Student: The target is a bacterial peptidase A2 domain-containing protein: MIFQGRYENEGGIFRPYIGVDVLSPANEWVIVDFLIDPRADETFLDFSFIKKFNVNTKGIDVRDDVGGVGGSGVPYFQIDSALKLISPRGTKVFSGKINVFLEPHSSEVPLLGRDVLDNFVVIFDRKQNSILLLDEEEQYKIGF

The starting nanobody, numbered sequentially, is: EVQLVESGGGLVQAGGSLRLSCVASGIIPSDDLMAWYRQPPGNERDWVATINGDKTKYADSVKGRFTVSRDNAKNTLYLQMNSLEPEDTATYYCWDVDLAIWGQGTLVTVSS

Backbone model:
Amino acid sequence: MIFQGRYENEGGIFRPYIGVDVLSPANEWVIVDFLIDPRADETFLDFSFIKKFNVNTKGIDVRDDVGGVGGSGVPYFQIDSALKLISPRGTKVFSGKINVFLEPHSSEVPLLGRDVLDNFVVIFDRKQNSILLLDEEEQYKIGF
Amino acid sequence: EVQLVESGGGLVQAGGSLRLSCVASGIIPSDDLMAWYRQPPGNERDWVATINGDKTKYADSVKGRFTVSRDNAKNTLYLQMNSLEPEDTATYYCWDVDLAIWGQGTLVTVSS
């Protein structure tokens, strides 16, 4: 399967995004636009997910130990959830713990990190305004 | 609507102590995930501490010097700040994560 993202123009800077369904605590799939970020070790939902999806935070451990995200000491926690990528030919689901920023500024965007991206061949094509995620079923050849 | 009001800020000499209070104007669930943040002059807002039930977590820069606590009978969150340094100079904010509400902040100035 091939999953497709797009570039968005943000103040003259084009940034790569992909829509991914996130499993809410109410067991509903909700589409979230993730910034495709190969520098991020792990996938993160932004703070707005907590209130918007009524996440239960009681007794959850707060963590600050992920490097490369917002610098040292950025607080986050983990929830049990799932990510669903959708293509015209089907879906791919990643279940497990997903990180949620406790950063209070809602200007942070959700990040799709290497924990997900490393499952694909990722093609960044700014000239076609497209990002392609090719799963293990896809055969490809590079022509020069 | 619930509002958070911080108090206890002021001028203190380096090495001194100060206790900040954050009082809610309405009913807050006693187990809400709450935090302290601070904004140094001309800088971004930095995380200081969280409390979630009996669990606490601290930024490295304040660990061992600051203690977060809450008094559920008084609907109040506290930040005890000991061994204050000039680098602790900031506006301190309390934050209820579950309600997504901020206080207005209280200024702490640490003189050398």
């Amino acid at each position: 399967m091939i999953f497709q993202g797009r570039y968005e123009n943000e103040g003259g800077i084009f940034r790569p995004y992909i829509g991914v369904d996130v499993l809410s605590p109410a067991n509903e799939w909700v589409i979230v636009d993730f910034l495709i970020d190969p520098r991020a070790d792990e996938t993160f939902l932004d703070f707005s997910f907590i209130k918007k999806f009524n996440v239960n935070t009681k007794g959850i451990d707060v963590r600050d130990d992920v490097g490369g995200v917002g610098g040292s000491g950025v607080p986050y926690f983990q929830i049990d959830s799932a990510l669903k990528l959708i293509s015209p030919r089907g879906t791919k689901v990643f279940s497990g713990k997903i990180n949620v920023f406790l950063e209070p500024h809602s200007s942070e965007v959700p990040l799709l990190g290497r924990d997900v991206l490393d499952n694909f061949v990722v093609i960044f094509d700014r000239k076609q305004n497209s990002i392609l995620l090719l799963d293990e079923e896809e055969q490809y050849k590079i022509g020069f | 609507e619930v509002q958070l009001v911080e108090s206890g800020g002021g001028l203190v000499q380096a090495g001194g102590s100060l206790r900040l209070s954050c009082v809610a104007s309405g009913i807050i669930p006693s187990d809400d995930l709450m935090a302290w943040y601070r904004q140094p002059p001309g800088n971004e807002r930095d995380w200081v501490a969280t409390i979630n039930g009996d669990k606490t977590k601290y930024a490295d820069s304040v660990k061992g010097r600051f203690t977060v606590s809450r008094d559920n009978a008084k609907n109040t969150l506290y930040l005890q700040m000991n061994s204050l340094e000039p680098e602790d100079t900031a506006t301190y904010y309390c934050w209820d994560v579950d309600l997504a509400i901020w206080g207005q902040g209280t200024l702490v100035t640490v003189s050398s």

Tutor: All structures and binding outcomes here are computed, not measured.

Student: The first round is p.Trp95Leu in the binder's CDR3. Trp95 rests against target Phe47, Leu102 and Pro104. What happens?

Tutor: The variant performs about the same in silico, so the parent sequence stays. Leucine reaches only Phe47, but binder Val97 and Ala100 gain contacts that may compensate.

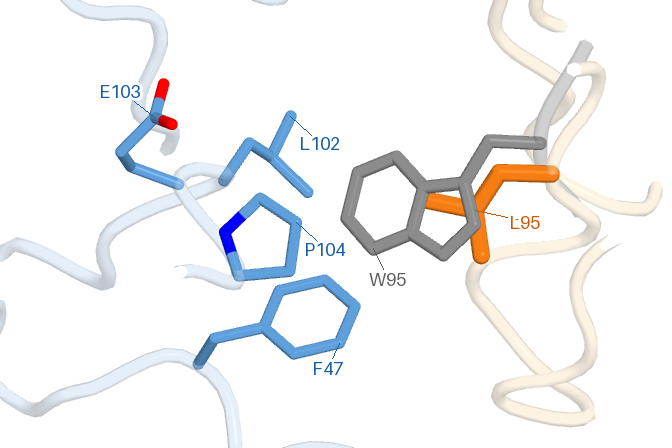
The p.Trp95Leu swap near target Phe47, Leu102 and Pro104, with the old side chain gray, the new one orange and target residues blue. Each close-up shows one of several predicted models, with close polar atoms joined by dashes; the text goes by what most predictions agree on, which may be fewer bonds.

Student: What about p.Asn52Leu in CDR2? Asn52 hydrogen-bonds to the target backbone at Thr57 and Ile60 and touches Gly59.

Tutor: It is expected to be a much weaker binder, and no reliable pose emerges. Leucine's side chain cannot hydrogen-bond, which probably leaves that target loop unanchored.

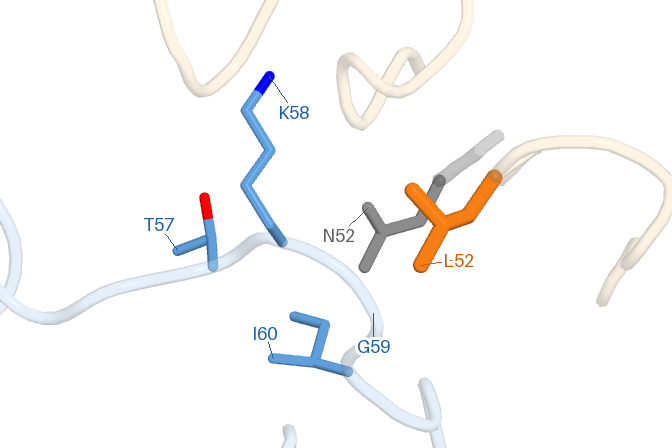
The p.Asn52Leu swap beside target residues Thr57 through Ile60.

Student: And p.Thr50Ile with p.Val97Phe? In CDR2, Thr50 touches target Val62; in CDR3, Val97 touches target Phe47 and Leu102.

Tutor: The pair outperforms in silico and becomes the parent sequence. Binder Ile50 adds target Pro75, while Phe97 keeps valine's partners. Larger nonpolar side chains plausibly cover this hydrophobic surface better, though neither swap can be credited alone.

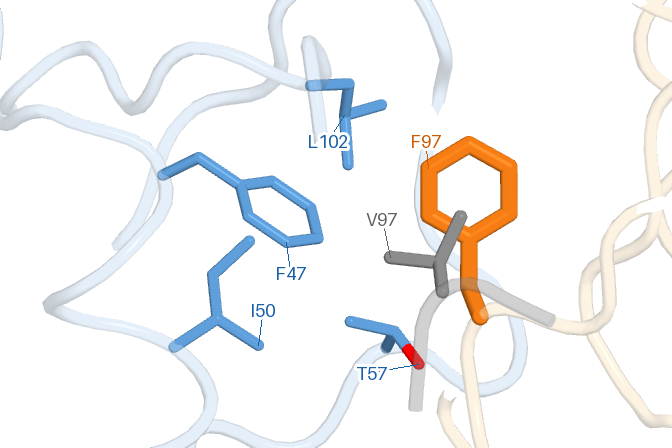
The p.Val97Phe swap with target Phe47, Ile50, Thr57 and Leu102.

Student: How about p.Asn52His with p.Trp95Phe? Asn52 now bonds to the target backbone at Gly59 and Ile60, and Trp95 meets target Phe47 and Pro104.

Tutor: This variant is expected to be a weaker binder. His52 keeps the bond to Ile60 but not Gly59, and Phe95 loses Pro104. Either loss could matter.

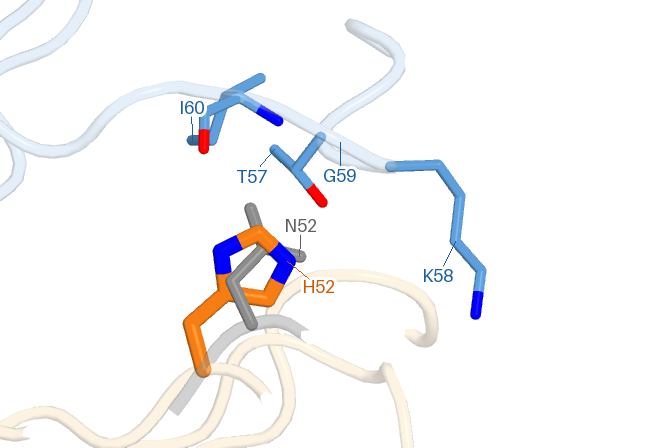
The p.Asn52His swap beside target residues Thr57 through Ile60.

Student: In CDR3, Asp98 hydrogen-bonds to target Thr57 and forms a salt bridge with target Lys58. What does p.Asp98His do?

Tutor: It outperforms the parent sequence in silico and is carried forward. Histidine keeps the Thr57 bond and lays its ring against target Ile50 and Thr57. Salt bridges to Lys58 vanish, including those from binder Asp31 and Asp32, so packing seems worth more here than charge pairing.

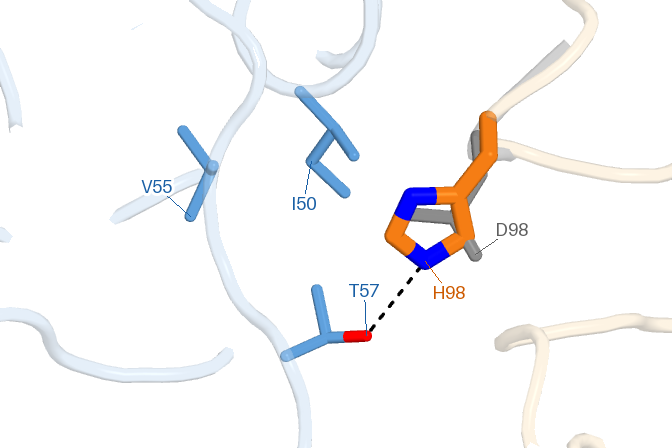
The p.Asp98His swap near target Ile50, Val55 and Thr57, with the old binder laid onto the new pose.

Student: Next is p.Leu33Ile with p.Leu99Gln. Leu33, in CDR1, touches target Thr57, and the backbone of CDR3's Leu99 hydrogen-bonds to target Lys51.

Tutor: Together they underperform badly in silico. Ile33 adds target Ile60, but Gln99 only grazes Lys51, and binder Tyr37 and Ile50 lose hold of target Leu102. Either swap may be shifting the fit.

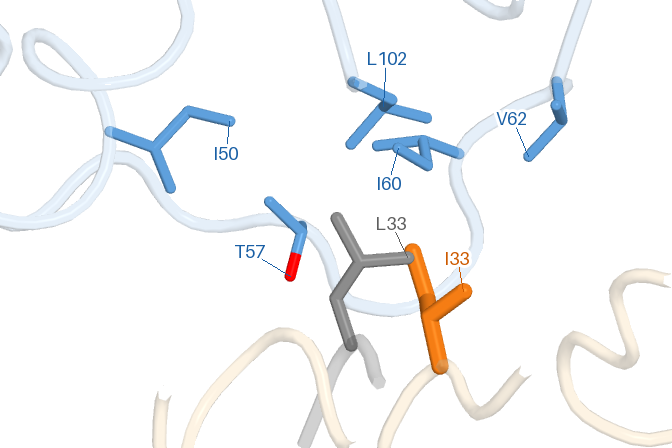
The p.Leu33Ile swap among target Thr57, Ile60, Val62 and Leu102.

Student: And p.Leu33Phe alone, replacing that leucine against target Thr57?

Tutor: A much weaker binder is expected. The ring reaches target Val62, Phe77 and Leu102 as well as Thr57, so the contacts don't explain the drop. Crowding is one possibility.

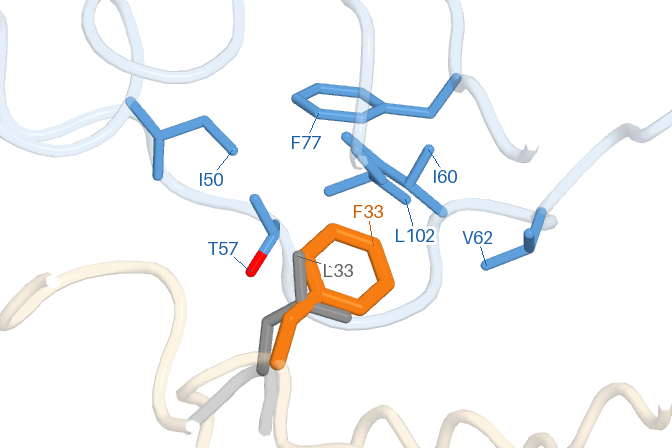
The p.Leu33Phe swap among target Thr57, Val62, Phe77 and Leu102.

Student: What of p.Ile50Leu with p.Trp95Leu? Binder Ile50 lies against target Val62, Pro75 and Leu102, and Trp95 against target Phe47.

Tutor: In silico, this combination underperforms by a wide margin. Leu95 still meets Phe47, but Leu50 retains only Pro75. Isoleucine's branching may suit that patch better, although the paired swap prevents a firm conclusion.

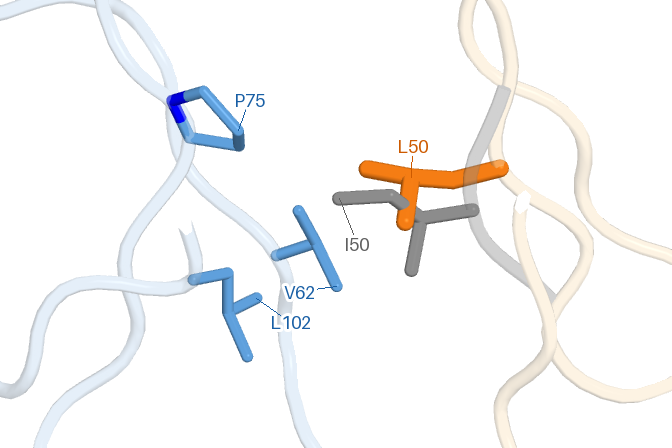
The p.Ile50Leu swap facing target Val62, Pro75 and Leu102.

Student: Now p.Phe97Glu with p.His98Gln. Phe97 contacts target Phe47, Ile50 and Leu102, while His98 touches target Ile50 and bonds to Thr57.

Tutor: The result is expected to be a weaker binder. Glu97 hydrogen-bonds to target Thr57, and both new backbones bond to target Lys51, but neither residue covers target Ile50 or Leu102. Polar contacts appear to be a poor trade for that nonpolar packing.

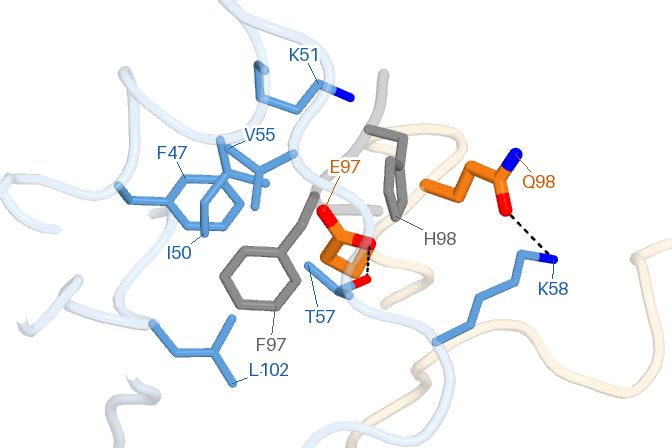
The p.Phe97Glu and p.His98Gln swaps near target Phe47, Ile50, Lys51, Thr57 and Leu102.

Student: Ala100, in CDR3, touches target Lys51. How does p.Ala100Tyr fare?

Tutor: It underperforms in silico. Tyrosine adds target Phe47, but binder Asn52 and Lys55 lose their bonds to the target backbone at Thr57 and Gly59. The bulk may nudge CDR2 out of position.

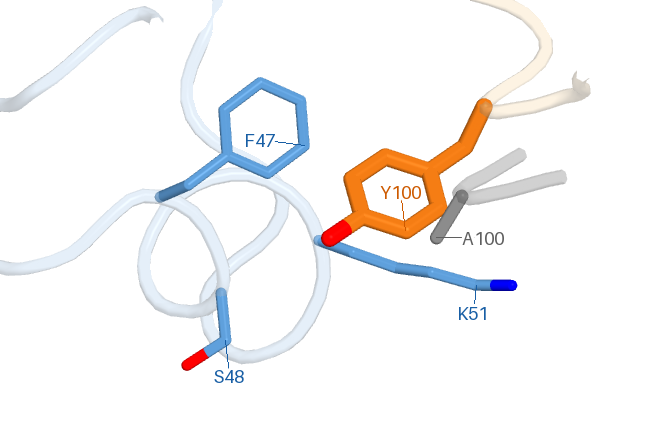
The p.Ala100Tyr swap beside target Phe47, Ser48 and Lys51.

Student: What about p.His98Leu, where histidine touches target Ile50 and hydrogen-bonds to Thr57?

Tutor: That is expected to be a weaker binder too. Leucine finds no lasting contact with the target. Hydrophobicity alone seems insufficient where histidine offers both a flat ring and a hydrogen bond.

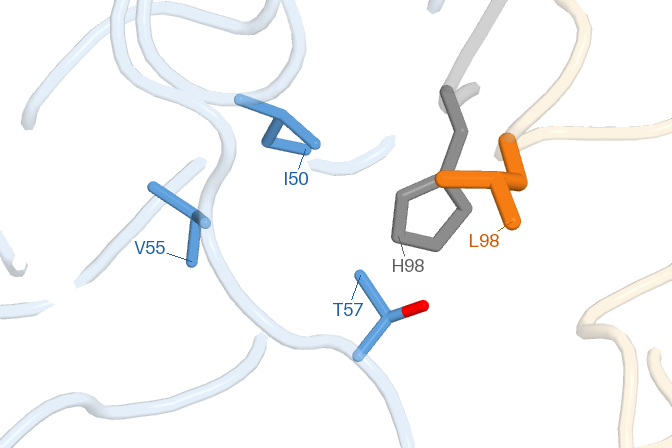
The p.His98Leu swap near target Ile50, Val55 and Thr57.

Student: And p.Leu33Glu with p.Leu99Tyr? Leu33 sits against target Thr57, and Leu99's backbone bonds to target Lys51.

Tutor: They underperform severely in silico, and the binder has no dependable pose. Burying glutamate's charge near hydrophobic target residues could be costly, but tyrosine may also contribute.

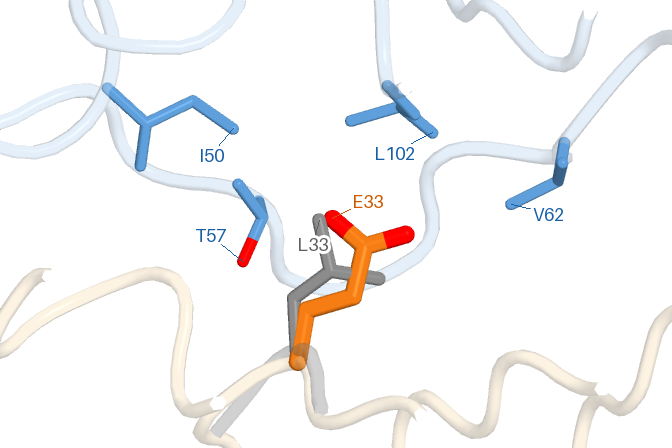
The p.Leu33Glu swap near target Ile50, Thr57, Val62 and Leu102, with the variant laid onto the earlier design's pose.

Student: What happens with p.Asn52Ser? Asn52 currently bonds to the target backbone at Thr57 and Ile60.

Tutor: This one is expected to be a stronger binder and becomes the parent sequence. Serine bonds to the backbone at Thr57 and Gly59, while binder Leu33 gains target Ile60 and binder Lys55 settles against Gly59. A shorter polar side chain probably lets the loop nestle closer.

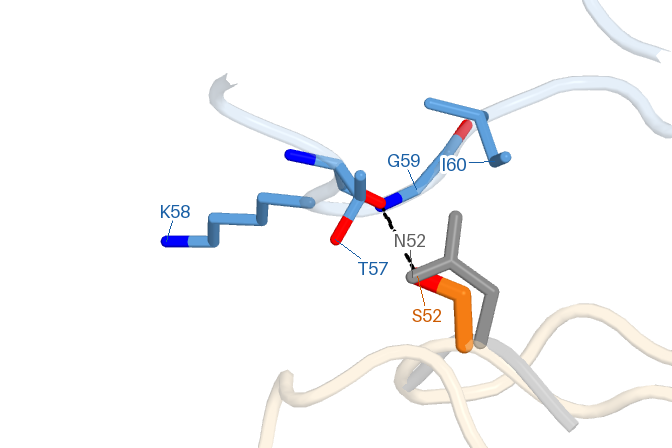
The p.Asn52Ser swap beside target residues Thr57 through Ile60.

Student: Leu33 now touches target Thr57, Ile60 and Leu102. How does p.Leu33Phe do in this setting?

Tutor: It underperforms heavily in silico. Phenylalanine keeps those partners, but binder Ile50 loses target Leu102 and Phe97 loses target Ile50. The ring may wedge its neighbors away, consistent with crowding.

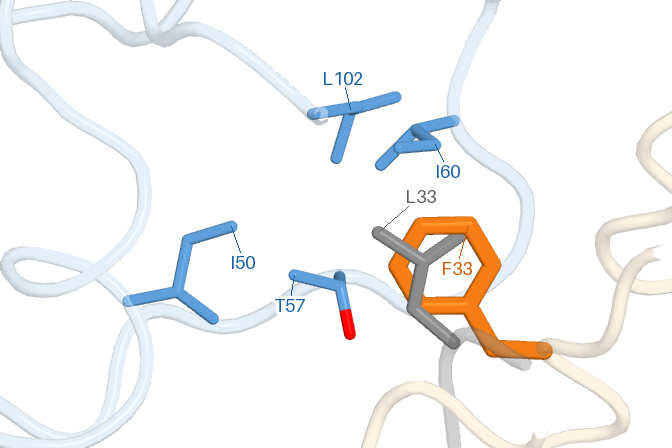
The p.Leu33Phe swap among target Ile50, Thr57, Ile60 and Leu102.

Student: And p.Ala100Tyr, with Ala100 now only brushing target Lys51?

Tutor: The variant is expected to be a far weaker binder. Tyrosine contacts target Phe47 and Lys51 and bonds to the latter's backbone, yet binder Ser52 loses its bond to target Thr57 and binder Ile50 leaves target Leu102. Again, a local gain seems to disturb CDR2.

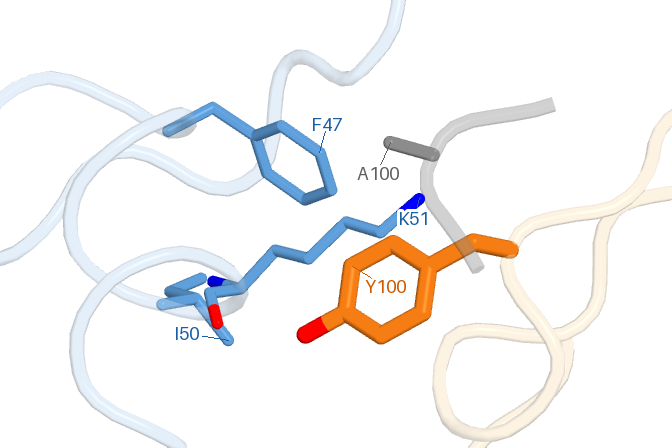
The p.Ala100Tyr swap beside target Phe47, Ile50 and Lys51.

Student: What does p.Trp95Leu do in this parent sequence, where Trp95 meets target Phe47 and Pro104?

Tutor: Here it underperforms in silico. Leucine scarcely reaches Pro104, binder Phe97 loses that contact, and framework Tyr37 and Arg45 lose target His105. The swap was neutral at the start, so tryptophan's value apparently depends on its neighbors.

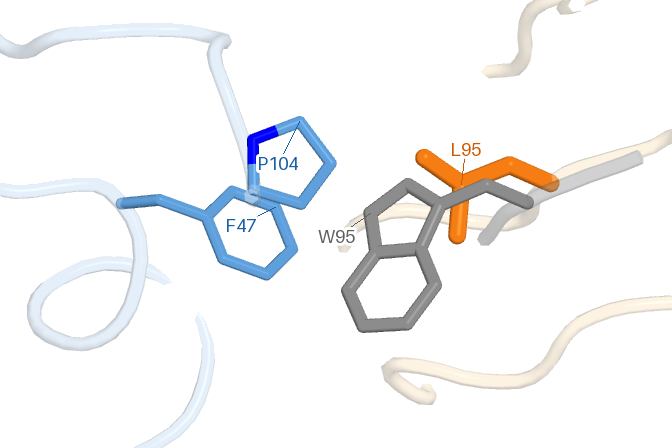
The p.Trp95Leu swap with target Phe47 and Pro104.

Student: Which design comes out best overall?

Tutor: The one carrying p.Thr50Ile, p.Asn52Ser, p.Val97Phe and p.Asp98His. It has a confidently predicted interface and is expected to be a much stronger binder than the starting nanobody. Its sequence is: EVQLVESGGGLVQAGGSLRLSCVASGIIPSDDLMAWYRQPPGNERDWVAIISGDKTKYADSVKGRFTVSRDNAKNTLYLQMNSLEPEDTATYYCWDFHLAIWGQGTLVTVSS

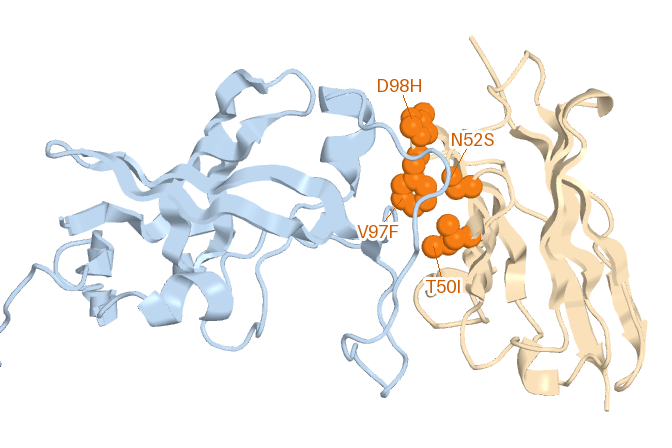
The final complex, with the target pale blue, the binder pale orange and the side chains that differ from the start as orange spheres.

Student: So what does this target want from a binder?

Tutor: The predictions favor well-fitted nonpolar packing. Binder Trp95 and Phe97 cover target Phe47 and Pro104, while binder Leu33 and Ile50 join Phe97 around target Leu102. Framework Tyr37, Arg45, Trp47 and Trp102 extend the interface, though no swap tests them.

Along the target loop from Thr57 to Ile60, they favor a small hydrogen-bonding residue at binder position 52, and histidine at 98, which both packs and bonds to Thr57. Salt bridges to target Lys58 look dispensable.

They disfavor phenylalanine at binder position 33, tyrosine at 100, leucine at 52 or 98, and polar replacements of 97 and 98 together. Extra contacts from a bulky side chain appear not to pay when they loosen the rest of the interface.